# Nanobody recognition of the U3 snoRNA-associated protein 6 N-terminal domain

The target is the U3 small nucleolar RNA-associated protein 6 N-terminal domain-containing protein from Mesangiospermae.

Target sequence: MADVVQYRLEKTLIELEDLERKGIFSRAELAEIVKKRRKFEYSLKRPSPLKQDYLTFIDYEKHLHQLRCLRARSIARELKESGTKKRLKKSVSDDAGILRILGIFRLAVMRFKGDIDLWFRYLEFCREHGHGRMKKV

Starting nanobody, numbered sequentially along the chain: QVQLAESGGGLVQPGGSLRLSCSASGGLSSIDIVGWYRQAPGKQRELVASIFTRDSTITNYADSVKGRFTISRDNVEKRVYLEMNNLKPEDTAVYYCNALESVNSYWGQGTQVTVSS

Backbone model:
């Protein structure tokens, strides 16, 4: 029987391959990302995961998203200054970080339904990045 | 493994200024992002400012500190600074340096900033 955690990690391979192709993360960095995500996913599969397990995972994914955005911006700047026509294209990886964080928040609030602080954190993140996702409207 | 050291915290009156400093054990050459975070008692840790070390013109600030705080890098001393001006009581918190070395995050021990008359 296939491990559910391993199956979920494999579903993100297209996203990760896109990040490598864009030069945003190296193959070694992607291997570390997968290793850390595996540890986080297994911590959430315990019978009684802690609220902190979800928050630590969210923090990790937020840092990855920040780094992705900054490296992408730096690469785009270098392409523009060099005068090449090549541009970074929009792709599935552009939104994947935010969607992943929202998914972890949803799991957290479903586990800790009575935790008002956790619900406020989730809603605040939705407001902040819901506007960001709709920035083109 | 990166070890971070913060300095420059202390007690200051409203309207005053402080300069926080963060240094990394191996220097900044392997660090992509340095950030300053703060945590007031009973509140969540929040981002205050960040800087992309490979292009120090790329910075980010929390709305509550824009125009008052400046993050910068000193290539000679291999440090990142947070200059805090026009300090307010609501800026009182423990301030933490955070560094992203590639996809790995490291935190300093924190330095207390207290704005009180």
């Amino acid at each position: 029987m296939a491990d559910v955690v391993q199956y979920r990690l494999e579903k993100t391979l297209i996203e990760l391959e896109d990040l490598e192709r864009k030069g945003i993360f190296s193959r070694a960095e992607l291997a570390e990302i997968v290793k850390k995500r595996r540890k986080f996913e297994y911590s959430l599969k315990r019978p009684s995961p802690l609220k902190q397990d979800y928050l630590t995972f969210i923090d990790y994914e937020k840092h990855l998203h920040q780094l992705r955005c900054l490296r992408a911006r730096s690469i785009a700047r270098e392409l523009k200054e060099s005068g090449t026509k090549k541009r970074l294209k929009k792709s599935v990886s552009d939104d994947a970080g935010i969607l992943r964080i929202l998914g972890i928040f949803r799991l957290a609030v479903m586990r800790f339904k009575g935790d008002i602080d956790l619900w406020f954190r989730y809603l605040e993140f939705c407001r902040e990045h819901g506007h960001g996702r709709m920035k083109k409207v | 493994q990166v070890q971070l050291a913060e300095s420059g915290g202390g007690l200051v009156q409203p309207g005053g200024s402080l300069r926080l400093s963060c240094s990394a054990s191996g220097g900044l050459s392997s660090i992509d992002i340095v950030g300053w975070y703060r945590q007031a008692p009973g509140k969540q840790r929040e981002l205050v400012a960040s800087i992309f070390t490979r292009d120090s013109t790329i910075t980010n600030y929390a709305d509550s500190v824009k125009g008052r705080f400046t993050i910068s890098r000193d290539n000679v001393e291999k440090r990142v600074y947070l200059e805090m001006n026009n300090l307010k009581p609501e800026d009182t918190a423990v301030y933490y340096c955070n560094a992203l070395e590639s996809v790995n995050s490291y935190w300093g021990q924190g330095t207390q900033v207290t704005v009180s008359s």

Every structure and binding outcome below was computed by a model; none was measured.

## CDR2 beside L70, S74 and R77

The first variant carried F52Y and T57S, both in CDR2. Its predicted binding was improved over the starting design, so both edits were carried forward. F52 had only grazed the target's L70, whereas Y52 lay against L70, R71 and S74. S57 hydrogen-bonded to the target's R77, which T57 had merely brushed. Tyrosine keeps an aromatic ring and adds a polar hydroxyl, which may suit this mixed surface, but the two edits were not separated.

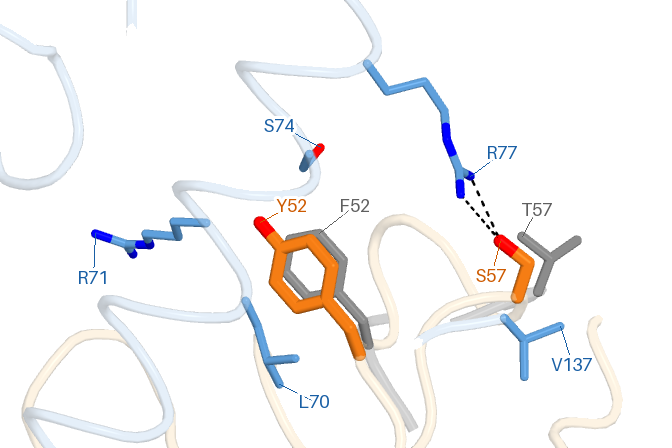
Close-up of F52Y and T57S near the target's L70, R71, S74 and R77, with the old side chains gray, the new ones orange and the target's residues blue. These views use one predicted model apiece and draw its polar contacts as dashes; the text counts only contacts that most of the models share.

The next variant combined D55N and T59P, also in CDR2. The modelled interface deteriorated badly, and the running best stayed as it was. D55 had formed a salt bridge with the target's R77; N55 made only slight contact there. P59 lost T59's light touch on the target's R73, while Y52 came away from S74 and I58 from R73. Asparagine has no negative charge to pair with arginine, a likely contributor, though T59P may have mattered too.

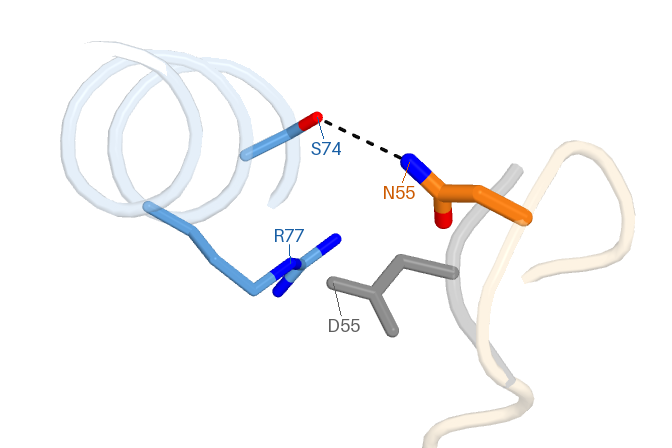
Close-up of D55N beside the target's S74 and R77.

## CDR3 beside K36, Y60 and H63

N104T was tried alone in CDR3. Predicted binding was essentially unchanged, and the edit was not kept. N104 had hydrogen-bonded to the target's K36, while T104 held no lasting contact with the target. That hydrogen bond therefore seems to contribute little to the prediction.

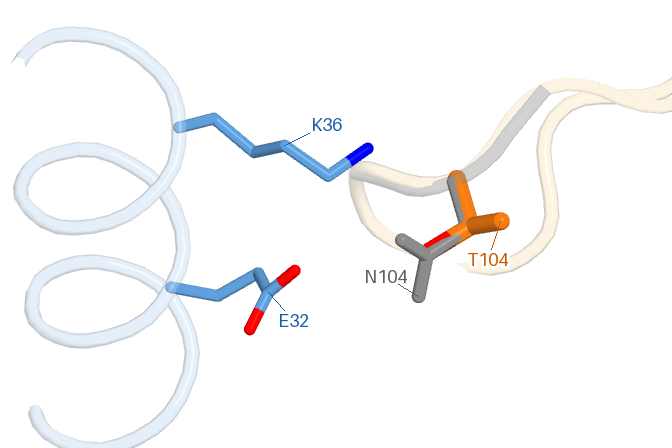
Close-up of N104T near the target's E32 and K36.

A neighboring edit, S105P, came out ahead in the prediction and joined the running best. S105 had hydrogen-bonded to the target's H63; P105 instead rested against both Y60 and H63. Nearby, the binder's N98 gained a hydrogen bond and close contact with H63, although Y37 lost its own hydrogen bond there and D32 moved near the like-charged E29. Proline's nonpolar surface may suit the two target rings.

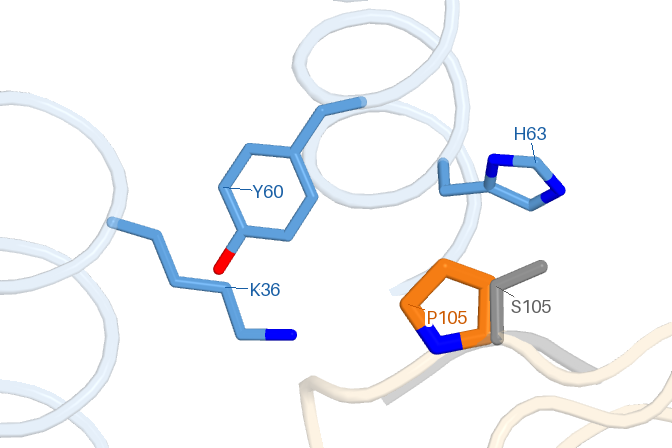
Close-up of S105P with the target's K36, Y60 and H63.

## CDR2 and CDR3 across the interface

Two CDR2 edits, Y52R and I58L, were then made together. The variant fell far behind in the prediction and was set aside. Y52's contacts with the target's L70, R71 and S74 disappeared, leaving R52 close to R71. L58 only skimmed S74 and R77, where I58 had rested on R73 and S74. In CDR3, N98 no longer lay against H63 and N104 lost its hydrogen bond to K36. Repulsion between two positive charges, R52 and the target's R71, is a plausible part of the loss.

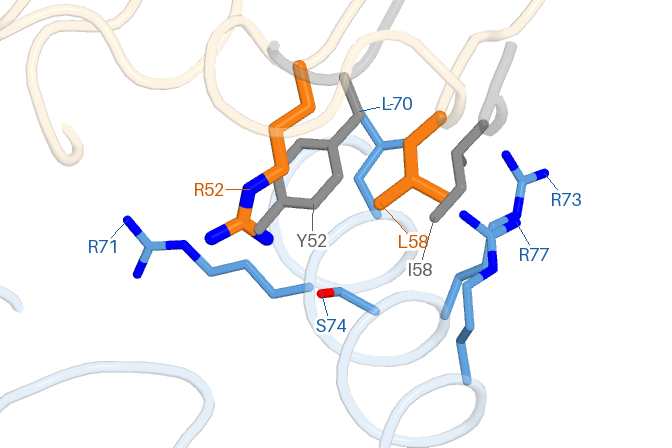
Close-up of Y52R and I58L near the target's L70, R71, R73, S74 and R77.

The following variant paired Y52S in CDR2 with V103M in CDR3. The pair brought a predicted loss, so neither edit was kept. S52 barely reached the target's L70 and no longer met R71 or S74. M103 largely preserved V103's contacts, staying against F25, E29, E32 and I33 but exchanging L64 for L67; its backbone hydrogen bond to Y60 also remained. Elsewhere, S102 lost its hydrogen bond to E29. Serine's small side chain covers less of L70, which may have contributed.

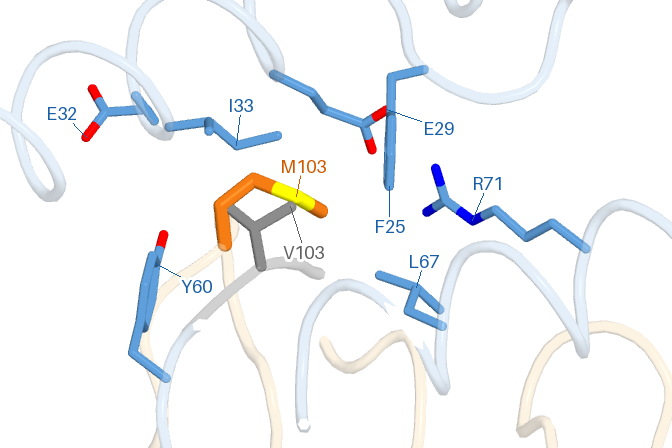
Close-up of V103M among the target's F25, E29, E32, I33, Y60, L67 and R71.

N104T was now tested again, this time with P105 beside it. Once more, predicted binding was about the same, and N104 stayed. The hydrogen bond to the target's K36 gave way to a faint contact between T104 and E32. The backbone of V103 also lost its hydrogen bond to Y60, while Y37 regained one to H63. The repeat supports the view that the K36 hydrogen bond is dispensable in the model.

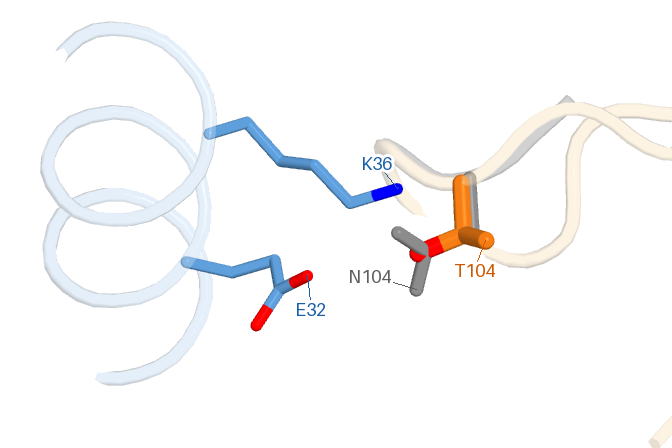
Close-up of N104T in the updated design, near the target's E32 and K36.

## CDR1 and CDR2 beside L67, L70 and R71

D55Y changed a single CDR2 residue. Predicted binding was reduced, and D55 was retained. Y55 lay against the target's S74 but gave up the salt bridge to R77. Y52 also lost R71 and S74, and S57 lost its hydrogen bond to R77. Uncharged tyrosine cannot replace aspartate's ionic pairing with arginine, a likely reason for the decline.

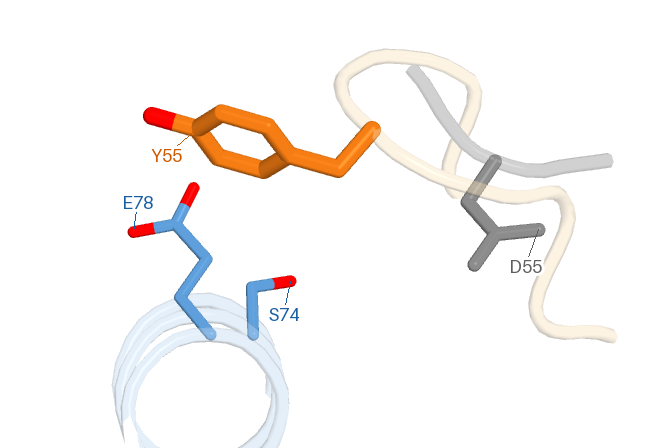
Close-up of D55Y near the target's S74 and E78, with the old binder laid onto the new pose.

D32W in CDR1 was combined with Y52Q in CDR2. The modelled interface was much worse, and neither edit was carried forward. W32 spread over the target's L67, L70 and R71, but D32's salt bridge to R71 was gone. Q52 kept only L70 of the three residues Y52 had touched. Hydrogen bonds from S50 to Q66 and from S57 to R77 also vanished. Tryptophan offers nonpolar contact but no negative charge for R71, which may explain part of the loss.

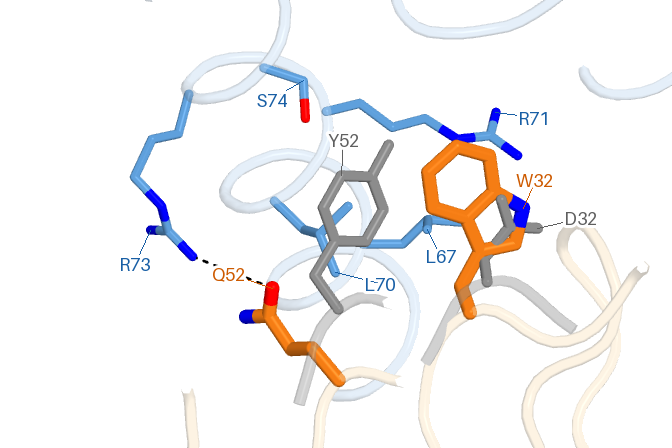
Close-up of D32W and Y52Q near the target's L67, L70, R71, R73 and S74.

Y52P was then tried by itself. It left predicted binding about where it was, and Y52 remained in the running best. P52 still rested on the target's L70 but no longer on R71 or S74. I58 also lost S74, and N98 its hydrogen bond to H63. Nonpolar cover over L70 may be enough at this position.

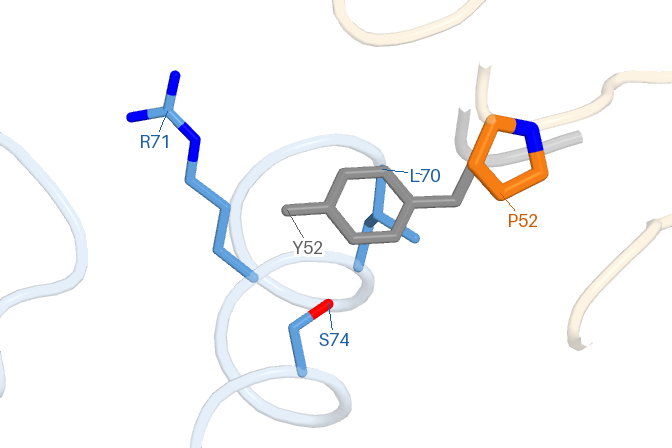
Close-up of Y52P with the target's L70, R71 and S74.

## Positions 58, 100 and 105, and their neighbors

I58Y in CDR2 was paired with P105E in CDR3. This variant came out behind in the prediction, so both edits were dropped. Y58 gained the target's L70 and kept R73, but lost S74. E105 hydrogen-bonded to H63 and stayed against it, yet gave up Y60. Y52, meanwhile, lost R71 and S74. Replacing nonpolar proline with charged glutamate may have weakened the fit to Y60, but Y58 could share the blame.

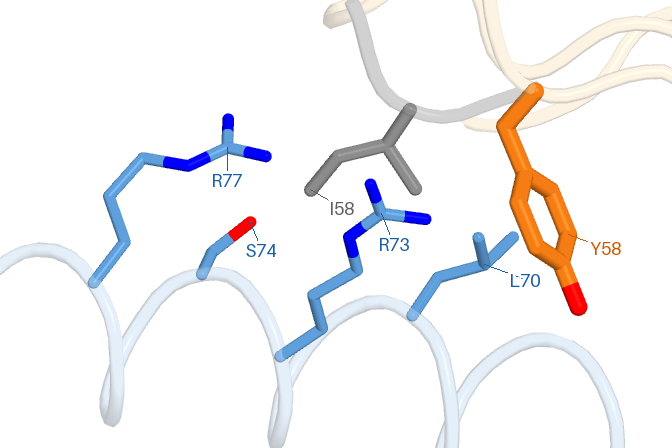
Close-up of I58Y near the target's L70, R73, S74 and R77.

I58V in CDR2 and L100I in CDR3 were introduced together. The modelled interface improved, and both became part of the running best. V58 held the target's R73 and S74 and added L70, while I100 kept L100's contacts with H63 and L67. D55 gained contact and a hydrogen bond with S74, and the backbone of T59 hydrogen-bonded to R73. In exchange, S102 lost its hydrogen bond to E29 and V103 its contact with L64. Both edits preserved nonpolar character, so the gain may reflect subtle changes in shape.

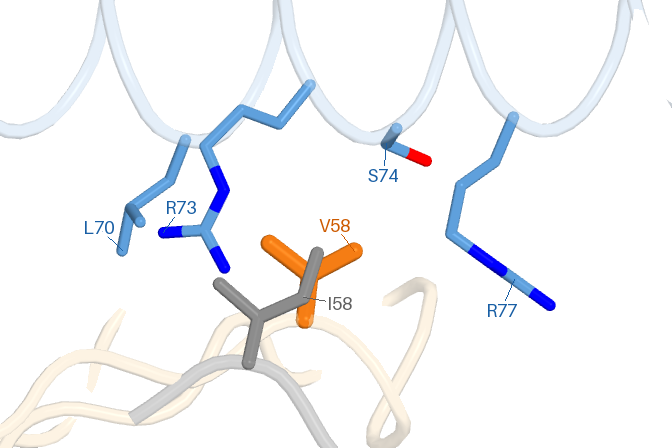
Close-up of I58V beside the target's L70, R73, S74 and R77.

Y52W and D55N, both in CDR2, followed. Together they gave a predicted loss, and the running best did not change. W52 kept the target's L70 and S74 but not R71. N55 only grazed R77, losing the salt bridge as well as D55's contacts with S74. S57 and the backbone of T59 also lost their hydrogen bonds, to R77 and R73 respectively. The missing negative charge at position 55 probably contributed.

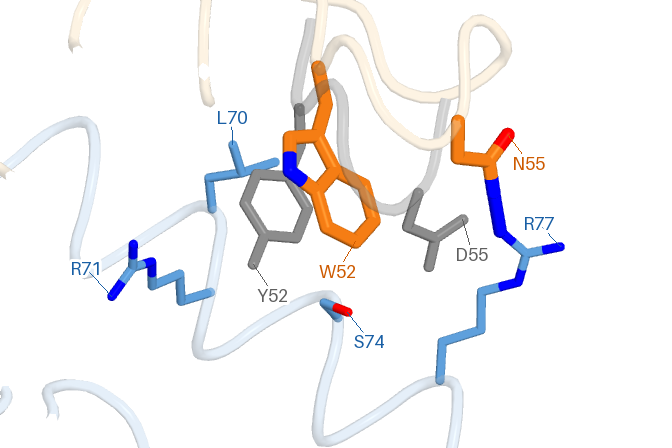
Close-up of Y52W and D55N near the target's L70, R71, S74 and R77.

## S50, N98 and D32

S50T in CDR2 was combined with N98L in CDR3. Predicted binding was sharply reduced, and both edits were rejected. S50 had hydrogen-bonded to the target's Q66 and N98 to H63. The model gave no dependable placement for this variant, so its new contacts cannot be read. Leucine cannot supply a side-chain hydrogen bond, which may have hurt at position 98, but the two edits cannot be told apart.

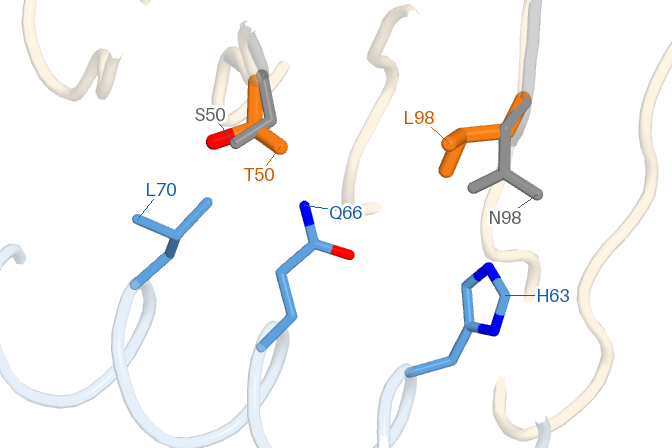
Close-up of S50T and N98L near the target's H63, Q66 and L70, with the variant laid onto the earlier design's pose.

D32E, in CDR1, kept the negative charge on a longer side chain. Even so, it caused a large predicted loss, and D32 was retained. E32 still paired with the target's R71, touched L67 and sat near E29. The changes appeared elsewhere: D55 and V58 lost their contacts with S74. The contacts at position 32 do not explain the size of the drop, though side-chain length may matter.

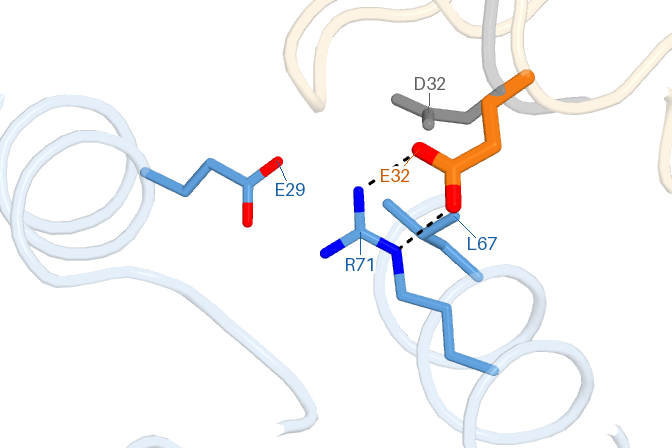
Close-up of D32E with the target's E29, L67 and R71.

## The resulting design

The overall best carries F52Y, T57S, I58V, L100I and S105P, and its predicted binding is far better than that of the starting design.

Final nanobody: QVQLAESGGGLVQPGGSLRLSCSASGGLSSIDIVGWYRQAPGKQRELVASIYTRDSSVTNYADSVKGRFTISRDNVEKRVYLEMNNLKPEDTAVYYCNAIESVNPYWGQGTQVTVSS

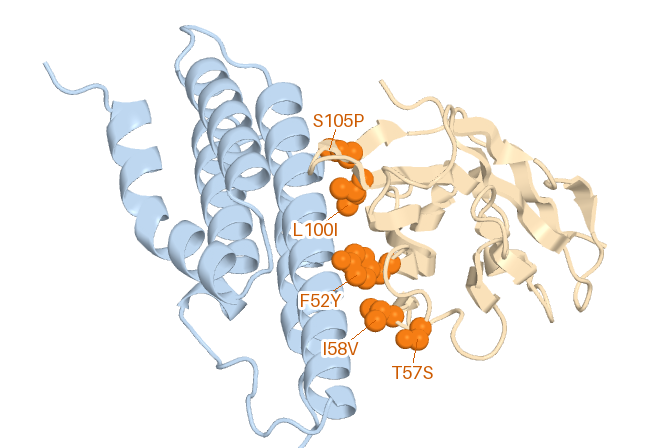
The whole final complex, with the target pale blue, the binder pale orange and the side chains that differ from the start shown as orange spheres.

## What this target wants from a binder

The predictions favor short, negatively charged side chains at binder positions 32 and 55, facing the target's R71 and R77. Glutamate at 32 fared much worse, and no replacement for D55 held up, although only D55Y was tested alone. Position 52 is more tolerant: tyrosine and proline scored alike, both covering L70, while arginine beside R71 looks unwise. Small, branched nonpolar residues suit 58 and 100, where valine and isoleucine arrived together. Proline is favored at 105, against Y60 and H63. S50 and N98 are best left alone, though which of them matters more is unresolved. Position 104 accepts asparagine or threonine with little predicted difference.